# Shaping a nanobody against a DUF3768 protein

A helical valine, surrounded by alanines and other nonpolar side chains, marks the site that this nanobody covers on its target, a DUF3768 domain-containing protein from Alphaproteobacteria. Every structure and outcome here comes from computational prediction, not from an assay.

Target sequence: MAATAYQTVEPGQADYALIGQQNDAFRKGLPEGGEGIIVQTTAIDDMGPSYVAACLAQIVAYDDFTEDNDPHGTREMGFMEIMGRKVWFKIDLYDENYKYGTSAPTDLSKTRRVLTILFPSDY

Starting nanobody: QLQLVESGGGLVQAGGSLRLSCTASGSSYLMGWFRQGPGKEREFVAVISVSSGSTYYVDSVKGRFTISRDNAKNTLYLQMNSLKSEDTAVYYCAASDDAVIRWDYWGKGTRVTVSS

Predicted structure:
């Protein structure tokens, strides 16, 4: 009997592009982005609900991804200015229980996204 | 349950204008317009933060479309000027009633057809 060969799936341009599409969809609240949550640091939350709403609205529309700031095209981090202050977002990909990083980043059924809104000083 | 009802769609010549309306049955946190063109996935068009009044647009409509809201009437508008054939789509009003990007409420859509 031939032994079953185990192969790891290597990341590639196609995987990065799909992850980027899924991150975009998630950020825009569309179902192609799968399940996840949005959180903010205490410092962001302390600015009040109107400020948080402004952050969320810009996150939906954000599209300033370049080769310099997003070299793999995964669209996982953004750099914004909200009411005169620098604000970042980042998307982290977890397993179904939010416990470890996902082992299957393109499989929405096995991946949960956490989008974090933060000031650079919170990083 | 928040209900959203769109109106104002129709047939218009390229270069023309339309104003879409979306009446909401209650208050919301974010409101937005999405559209789905023939053979395409639904795409983001514009968003307004209800409490801050901040507005943002997809690049392809900047300078041509204006999102606005009448807070007293819970009514969302999309003024569409300089319409192009690629703007042909069903336009959907969407809303979120909490501080997340989750469009829990959608209208049925209103069809916009831009003839060349």
């Amino acid at each position: 009997m031939a032994a079953t060969a185990y192969q790891t799936v290597e990341p590639g341009q196609a995987d990065y592009a799909l992850i980027g599409q899924q991150n975009d969809a998630f950020r825009k609240g569309l179902p192609e982005g799968g399940e996840g949550i949005i959180v903010q640091t205490t410092a962001i939350d302390d600015m009040g609900p109107s400020y948080v709403a402004a952050c969320l609205a810009q996150i939906v529309a954000y599209d300033d991804f370049t080769e310099d700031n997003d070299p793999h095209g995964t669209r996982e981090m953004g750099f914004m200015e909200i009411m005169g202050r620098k604000v970042w977002f980042k998307i982290d990909l977890y397993d179904e229980n939010y416990k470890y990083g996902t082992s299957a980043p393109t499989d929405l059924s096995k991946t949960r996204r956490v989008l974090t809104i933060l000031f650079p000083s919170d990083y | 349950q928040l209900q959203l009802v769109e109106s104002g769609g129709g047939l218009v010549q390229a270069g023309g204008s339309l104003r879409l309306s979306c009446t909401a049955s209650g208050s919301s946190y974010l409101m937005g317009w999405f559209r789905q063109g023939p053979g395409k996935e639904r795409e983001f068009v514009a968003v307004i933060s209800v409490s801050s009044g901040s507005t943002y647009y997809v690049d392809s409509v900047k300078g041509r479309f204006t999102i606005s809201r009448d807070n007293a009437k819970n009514t969302l508008y999309l003024q569409m000027n300089s319409l192009k054939s690629e703007d042909t789509a069903v336009y959907y009003c969407a809303a979120s009633d909490d501080a997340v990007i989750r469009w829990d409420y959608w209208g049925k859509g209103t069809r916009v057809t831009v003839s060349s």

Numbering runs sequentially along each chain and follows no antibody scheme. That valine, target Val60, meets binder Phe44, Ile101 and Trp103. Along the same helix, target Ala57 lies against binder Val47 and Tyr56, and target Ala53 against binder Tyr29 and Ser49. All substitutions are in the binder, and each variant is built on and compared with the running best, initially the starting nanobody.

## 1. Tyr56Ile

Tyr56Ile is computed to be strongly unfavorable. The tyrosine, just past CDR2, rests on target Ala57, Gln58 and Ala61, whereas the isoleucine variant cannot be placed reliably. A branched side chain probably covers this shallow surface less well than a flat ring.

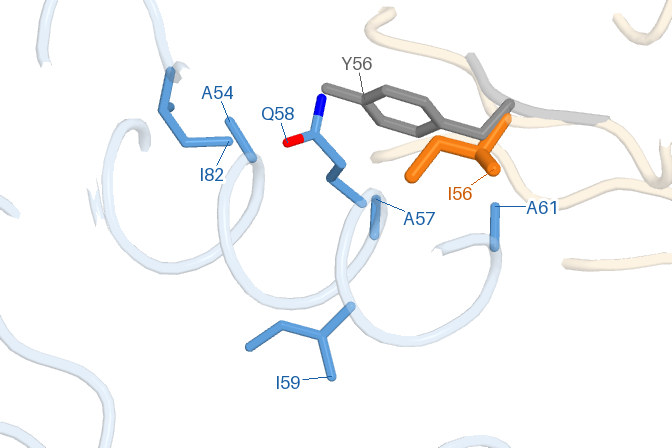
Tyr56Ile overlaid on the earlier pose, with the old side chain gray, the new one orange, and target residues including Ala57, Gln58 and Ala61 blue. In every panel, a dashed line is a polar contact in that particular model; the discussion ignores those that don't recur across predictions.

## 2. Tyr56Gln and Ile101Val

Together, Tyr56Gln and Ile101Val are computed to be highly unfavorable. Binder Ile101, in CDR3, nestles among target Lys28, Ile38, Leu56, Ile59 and Val60. Valine shortens that side chain while glutamine removes the ring at 56, and either could explain why no dependable complex emerges.

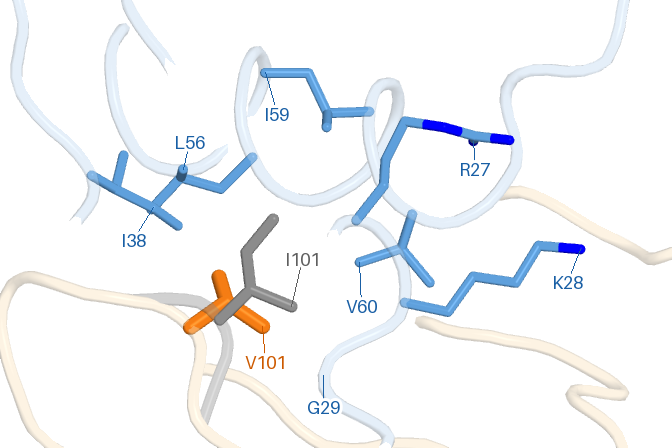
Ile101Val overlaid on the earlier pose, among target Ile38, Leu56, Ile59 and Val60.

## 3. Ser49Trp

The computed effect of Ser49Trp is very unfavorable. The small CDR2 serine sits against target Ala53, and with tryptophan the binding geometry becomes uncertain. There may be too little room for an indole so near the helix.

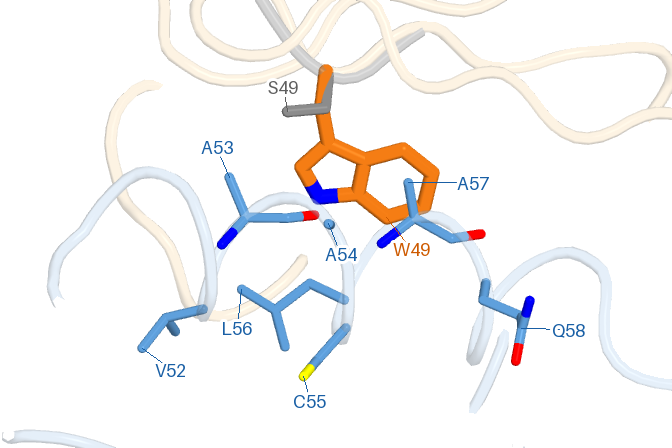
Ser49Trp superimposed on the earlier pose, beside target Ala53, Ala54 and Ala57.

## 4. Tyr56Gln and Trp103Asp

Pairing Tyr56Gln with Trp103Asp is computed to be sharply unfavorable. Trp103, in CDR3, hydrogen-bonds to the backbone of target Lys28 and leans on Gly29 and Val60. The variant trades both aromatic residues for polar ones and finds no convincing orientation, so their separate costs remain unknown.

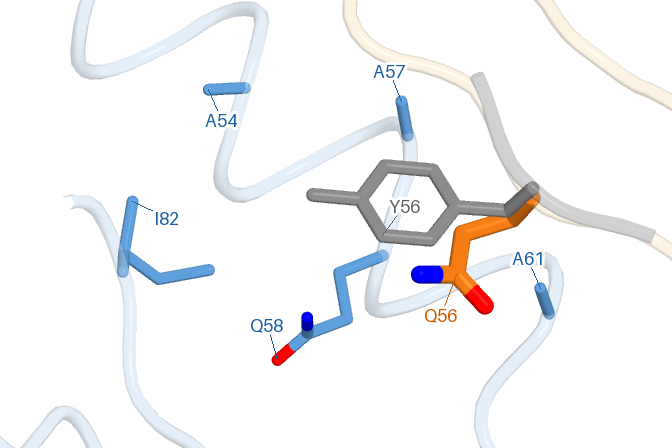
Tyr56Gln placed on the earlier pose, near target Ala57, Gln58 and Ala61.

## 5. Ser51Trp and Ile101Leu

Ser51Trp with Ile101Leu is computed to be strongly unfavorable. Ser51, in CDR2, only grazes target Pro49, Ser50 and Ala53, while Ile101 occupies the nonpolar cluster. With no trustworthy model of the new complex, neither added bulk at 51 nor altered branching at 101 can be singled out.

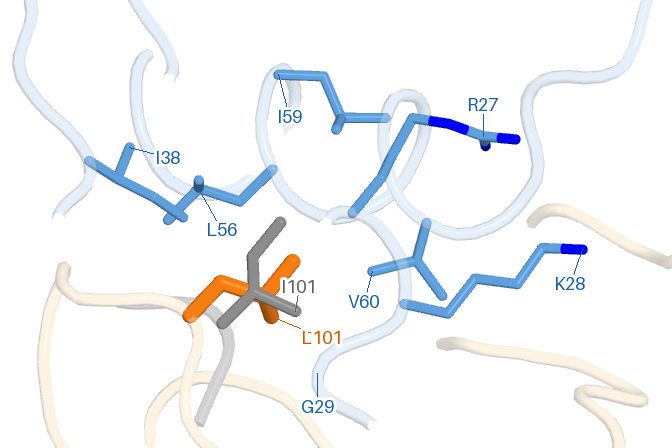
Ile101Leu among target Ile38, Leu56, Ile59 and Val60.

## 6. Val100Ser

Val100Ser is computed to be favorable and becomes the running best. The CDR3 valine merely brushes target Ile38 and Leu56, and serine makes no lasting contact. Elsewhere, binder Leu30 gains packing against target Ala53 and Leu56, so the benefit may come indirectly, from a small shift in how the loops settle.

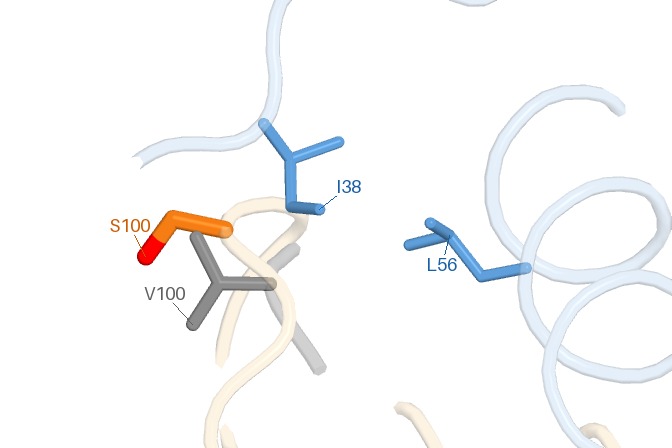
Val100Ser beside target Ile38 and Leu56.

## 7. Leu30Ile

Leu30Ile is computed to be roughly neutral and is not kept. The CDR1 leucine contacts target Ala53, Leu56 and Ala57, whereas isoleucine just skims Ala53. Binder Glu41 also loses its packing against target Glu32. The contacts do not explain why these losses cost so little.

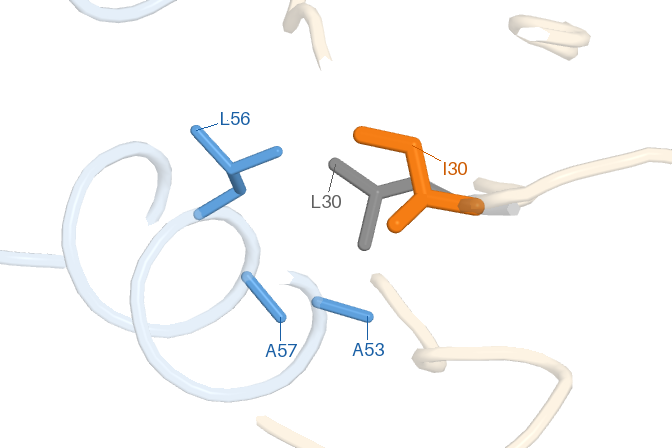
Leu30Ile facing target Ala53, Leu56 and Ala57.

## 8. Leu30Ile and Ser51Trp

Combining Leu30Ile and Ser51Trp is computed to be unfavorable. Isoleucine keeps target Ala53 but loses Leu56 and Ala57. Tryptophan lies against target Pro49 and Ser50, giving up the serine's hydrogen bond to Ser50. Since Leu30Ile alone is about neutral, tryptophan appears costly in this setting.

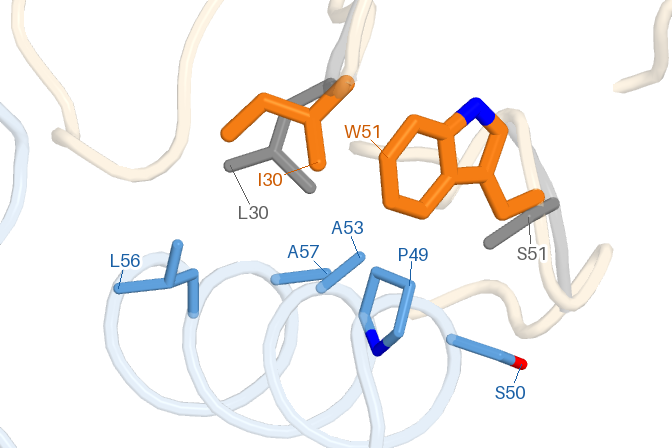
Leu30Ile and Ser51Trp along target Pro49, Ser50, Ala53, Leu56 and Ala57.

## 9. Trp103Leu

On its own, Trp103Leu is computed to be highly unfavorable. Leucine's side chain cannot hydrogen-bond to the backbone of target Lys28 and offers less surface to Gly29 and Val60. Both shortcomings may contribute to the loss of a well-defined complex.

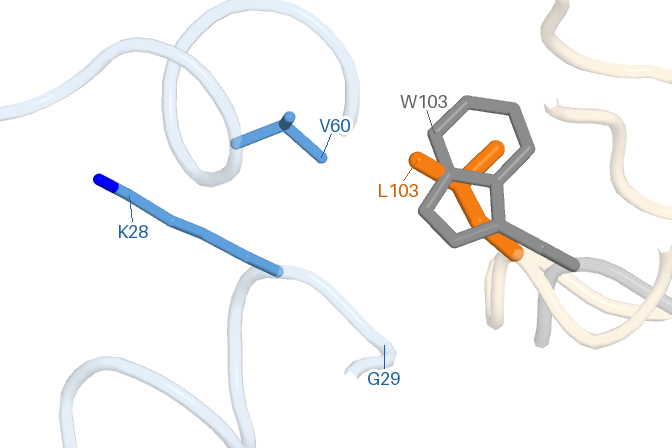
Trp103Leu next to target Lys28, Gly29 and Val60.

## 10. Tyr56Arg

For Tyr56Arg, the computed result is very unfavorable. A flexible, charged side chain replaces the ring over target Ala57, Gln58 and Ala61, and the nanobody's placement becomes doubtful. These uncharged residues presumably offer little compensation for burying a charge.

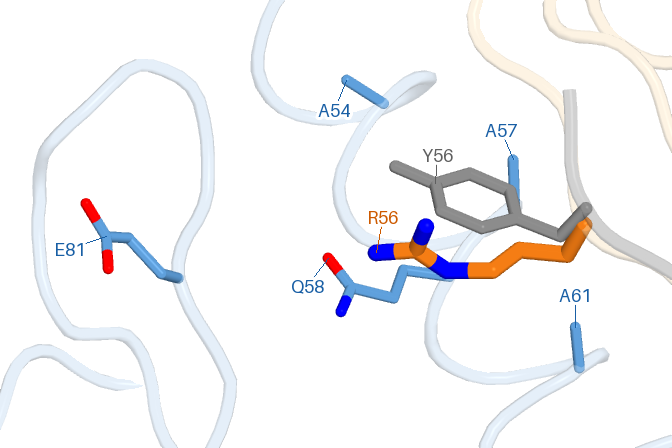
Tyr56Arg overlaid on the earlier pose, near target Ala57, Gln58, Ala61 and Glu81.

## 11. Val47Phe

Val47Phe is computed to be strongly unfavorable. This framework valine already touches target Ala57, so a phenyl ring may push the helix away. No reliable structure emerges to confirm that reading.

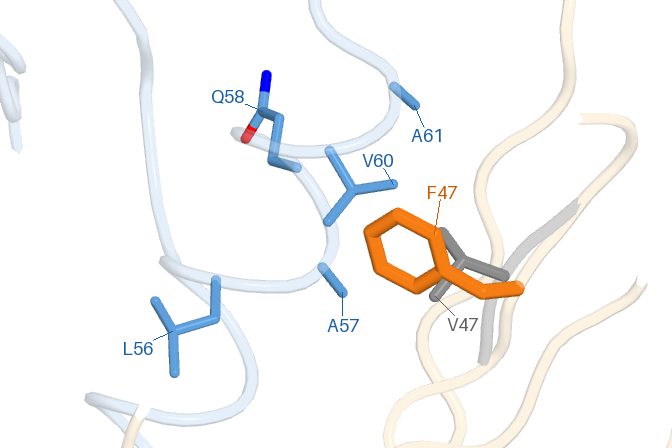
Val47Phe superimposed on the earlier pose, facing target Ala57 and Val60.

## 12. Tyr56Lys

The substitution Tyr56Lys is computed to be severely unfavorable. The tyrosine's packing on target Ala57, Gln58 and Ala61 gives way to an uncertain arrangement. Nonpolar and charged replacements both fare badly, suggesting that the ring itself matters.

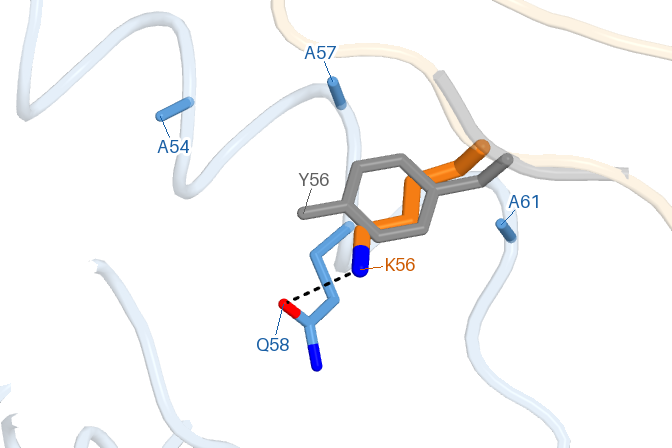
Tyr56Lys beside target Ala57, Gln58 and Ala61.

## 13. Ser49Asp and Ser51Trp

Ser49Asp and Ser51Trp are together computed to be strongly favorable, and they join Val100Ser in the running best. Aspartate keeps the contact with target Ala53. Tryptophan exchanges a hydrogen bond to target Ser50 for packing across Pro49, Ser50 and Ala53, a plausible fit because aromatic faces stack well on proline.

Meanwhile, binder Tyr29 loses its hydrogen bond to the target Pro49 backbone and its contact with Leu56, and binder Leu30 leaves target Ala53. Ser51Trp also appears in unfavorable variants and Ser49Asp is not tested alone, so the credit belongs to the pair.

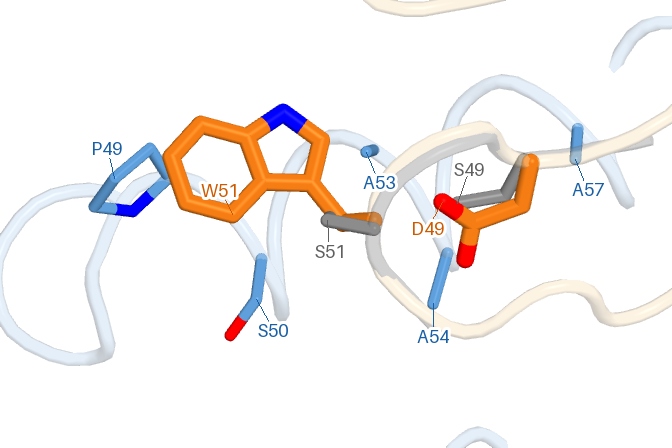
Ser49Asp and Ser51Trp against target Pro49, Ser50 and Ala53.

## 14. Leu30Arg

Leu30Arg is computed to be highly unfavorable. The leucine now rests on target Leu56 and Ala57, and the arginine variant has no clear docking position. This nonpolar patch seems to tolerate isoleucine much better than a long, charged side chain.

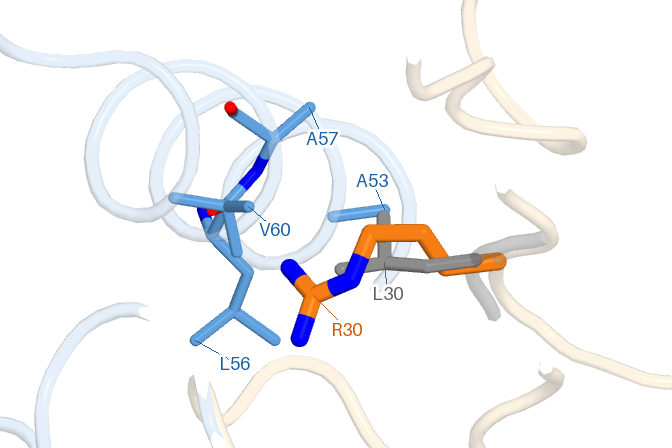
Leu30Arg placed on the earlier pose, near target Ala53, Leu56 and Ala57.

## 15. Ile101Leu

By itself, Ile101Leu is computed to be sharply unfavorable. Isoleucine here contacts target Arg27, Ile38, Leu56, Ile59 and Val60, while leucine yields no credible complex. The two residues are isomers, which suggests that this pocket selects for shape as well as hydrophobicity.

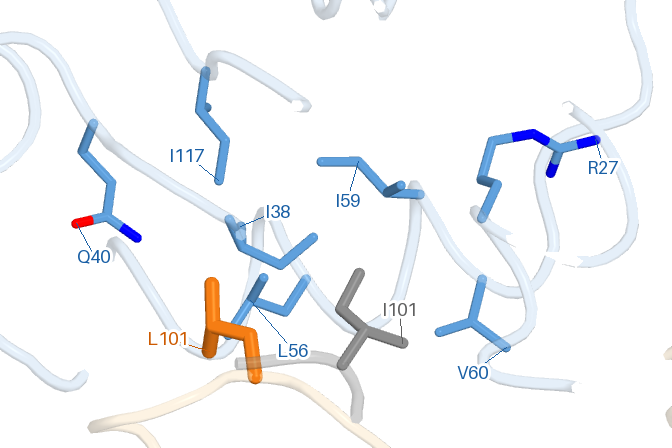
Ile101Leu overlaid on the earlier pose, among target Arg27, Ile38, Leu56, Ile59 and Val60.

## 16. Asp49Ile and Arg102Ser

The computed effect of Asp49Ile with Arg102Ser is very unfavorable. Asp49 abuts target Ala53, whereas Arg102, in CDR3, scarcely reaches target Gly36. Isoleucine might crowd the helix, or serine might alter the loop, but the prediction is too uncertain to tell.

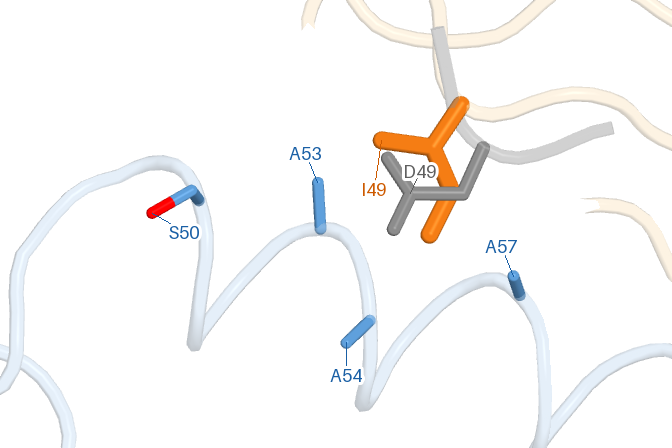
Asp49Ile beside target Ser50, Ala53, Ala54 and Ala57.

## 17. Val47Phe and Asp49Ile

Val47Phe plus Asp49Ile is computed to be strongly unfavorable. Both add bulk where compact residues meet target Ala57 and Ala53, and the complex is poorly defined. Val47Phe is damaging alone in variant 11, so this result says little about position 49.

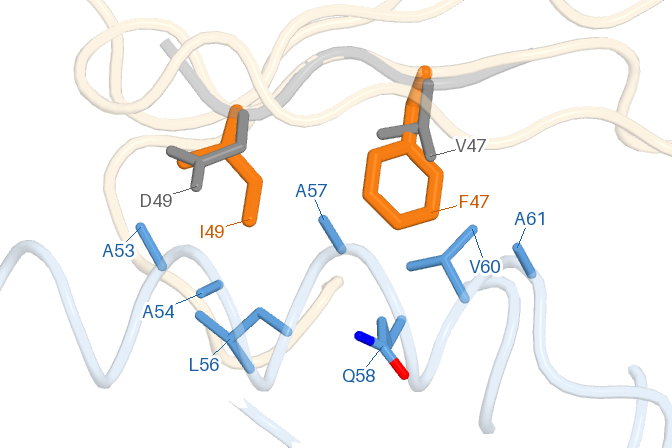
Val47Phe and Asp49Ile superimposed on the earlier pose, along target Ala53, Ala57 and Val60.

## 18. Leu30Phe and Trp51His

Made together, Leu30Phe and Trp51His are computed to be highly unfavorable. Phenylalanine may crowd the leucine's place on target Leu56 and Ala57, while histidine offers less surface than tryptophan to target Pro49, Ser50 and Ala53. No dependable arrangement results, and the two effects cannot be separated.

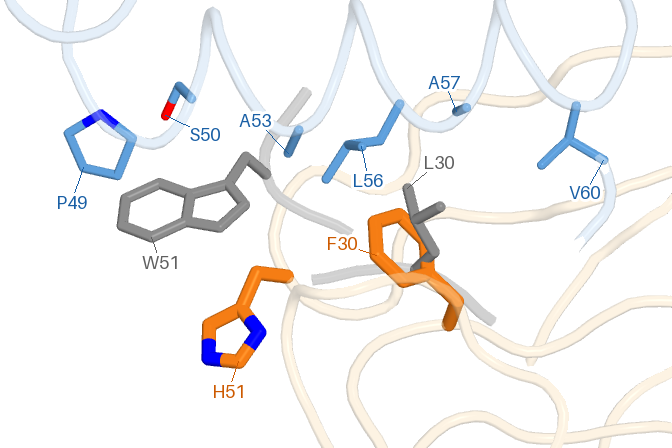
Leu30Phe and Trp51His near target Pro49, Ser50, Ala53, Leu56 and Ala57.

## The resulting design

The overall best is variant 13, which carries Ser49Asp, Ser51Trp and Val100Ser. It is computed to be far more favorable than the start, and its interface is predicted with moderate confidence.

Final nanobody: QLQLVESGGGLVQAGGSLRLSCTASGSSYLMGWFRQGPGKEREFVAVIDVWSGSTYYVDSVKGRFTISRDNAKNTLYLQMNSLKSEDTAVYYCAASDDASIRWDYWGKGTRVTVSS

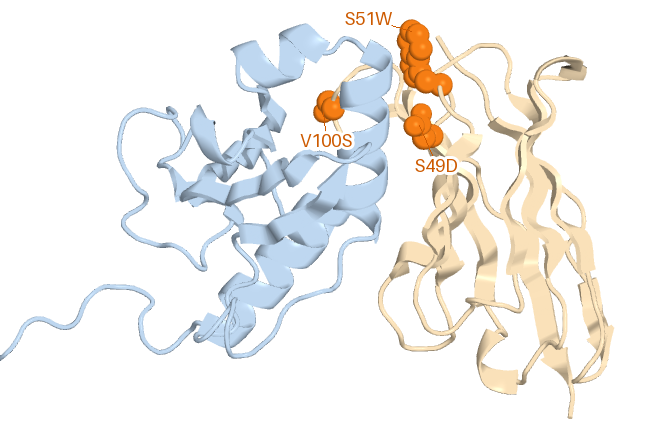
The final complex, with the target pale blue, the binder pale orange, and the Ser49Asp, Ser51Trp and Val100Ser side chains as orange spheres.

## What this target wants from a binder

The predictions favor closely fitted, largely nonpolar packing along the target's alanine-rich helix. Binder position 56 calls for tyrosine over target Ala57, Gln58 and Ala61, with a hydrogen bond to Gln58 in the final model. Position 101 calls for isoleucine in the pocket around target Ile38, Leu56, Ile59 and Val60. Position 103 calls for tryptophan, which covers target Gly29 and Val60 and hydrogen-bonds to the Lys28 backbone.

Around these anchors, the models prefer a compact valine at binder position 47, leucine or isoleucine at 30, serine over valine at 100, and Asp49 paired with Trp51. They disfavor large rings at 47 or 49, arginine at 30, loss of the aromatic residues at 56 or 103, and even the conservative exchange of isoleucine for leucine at 101.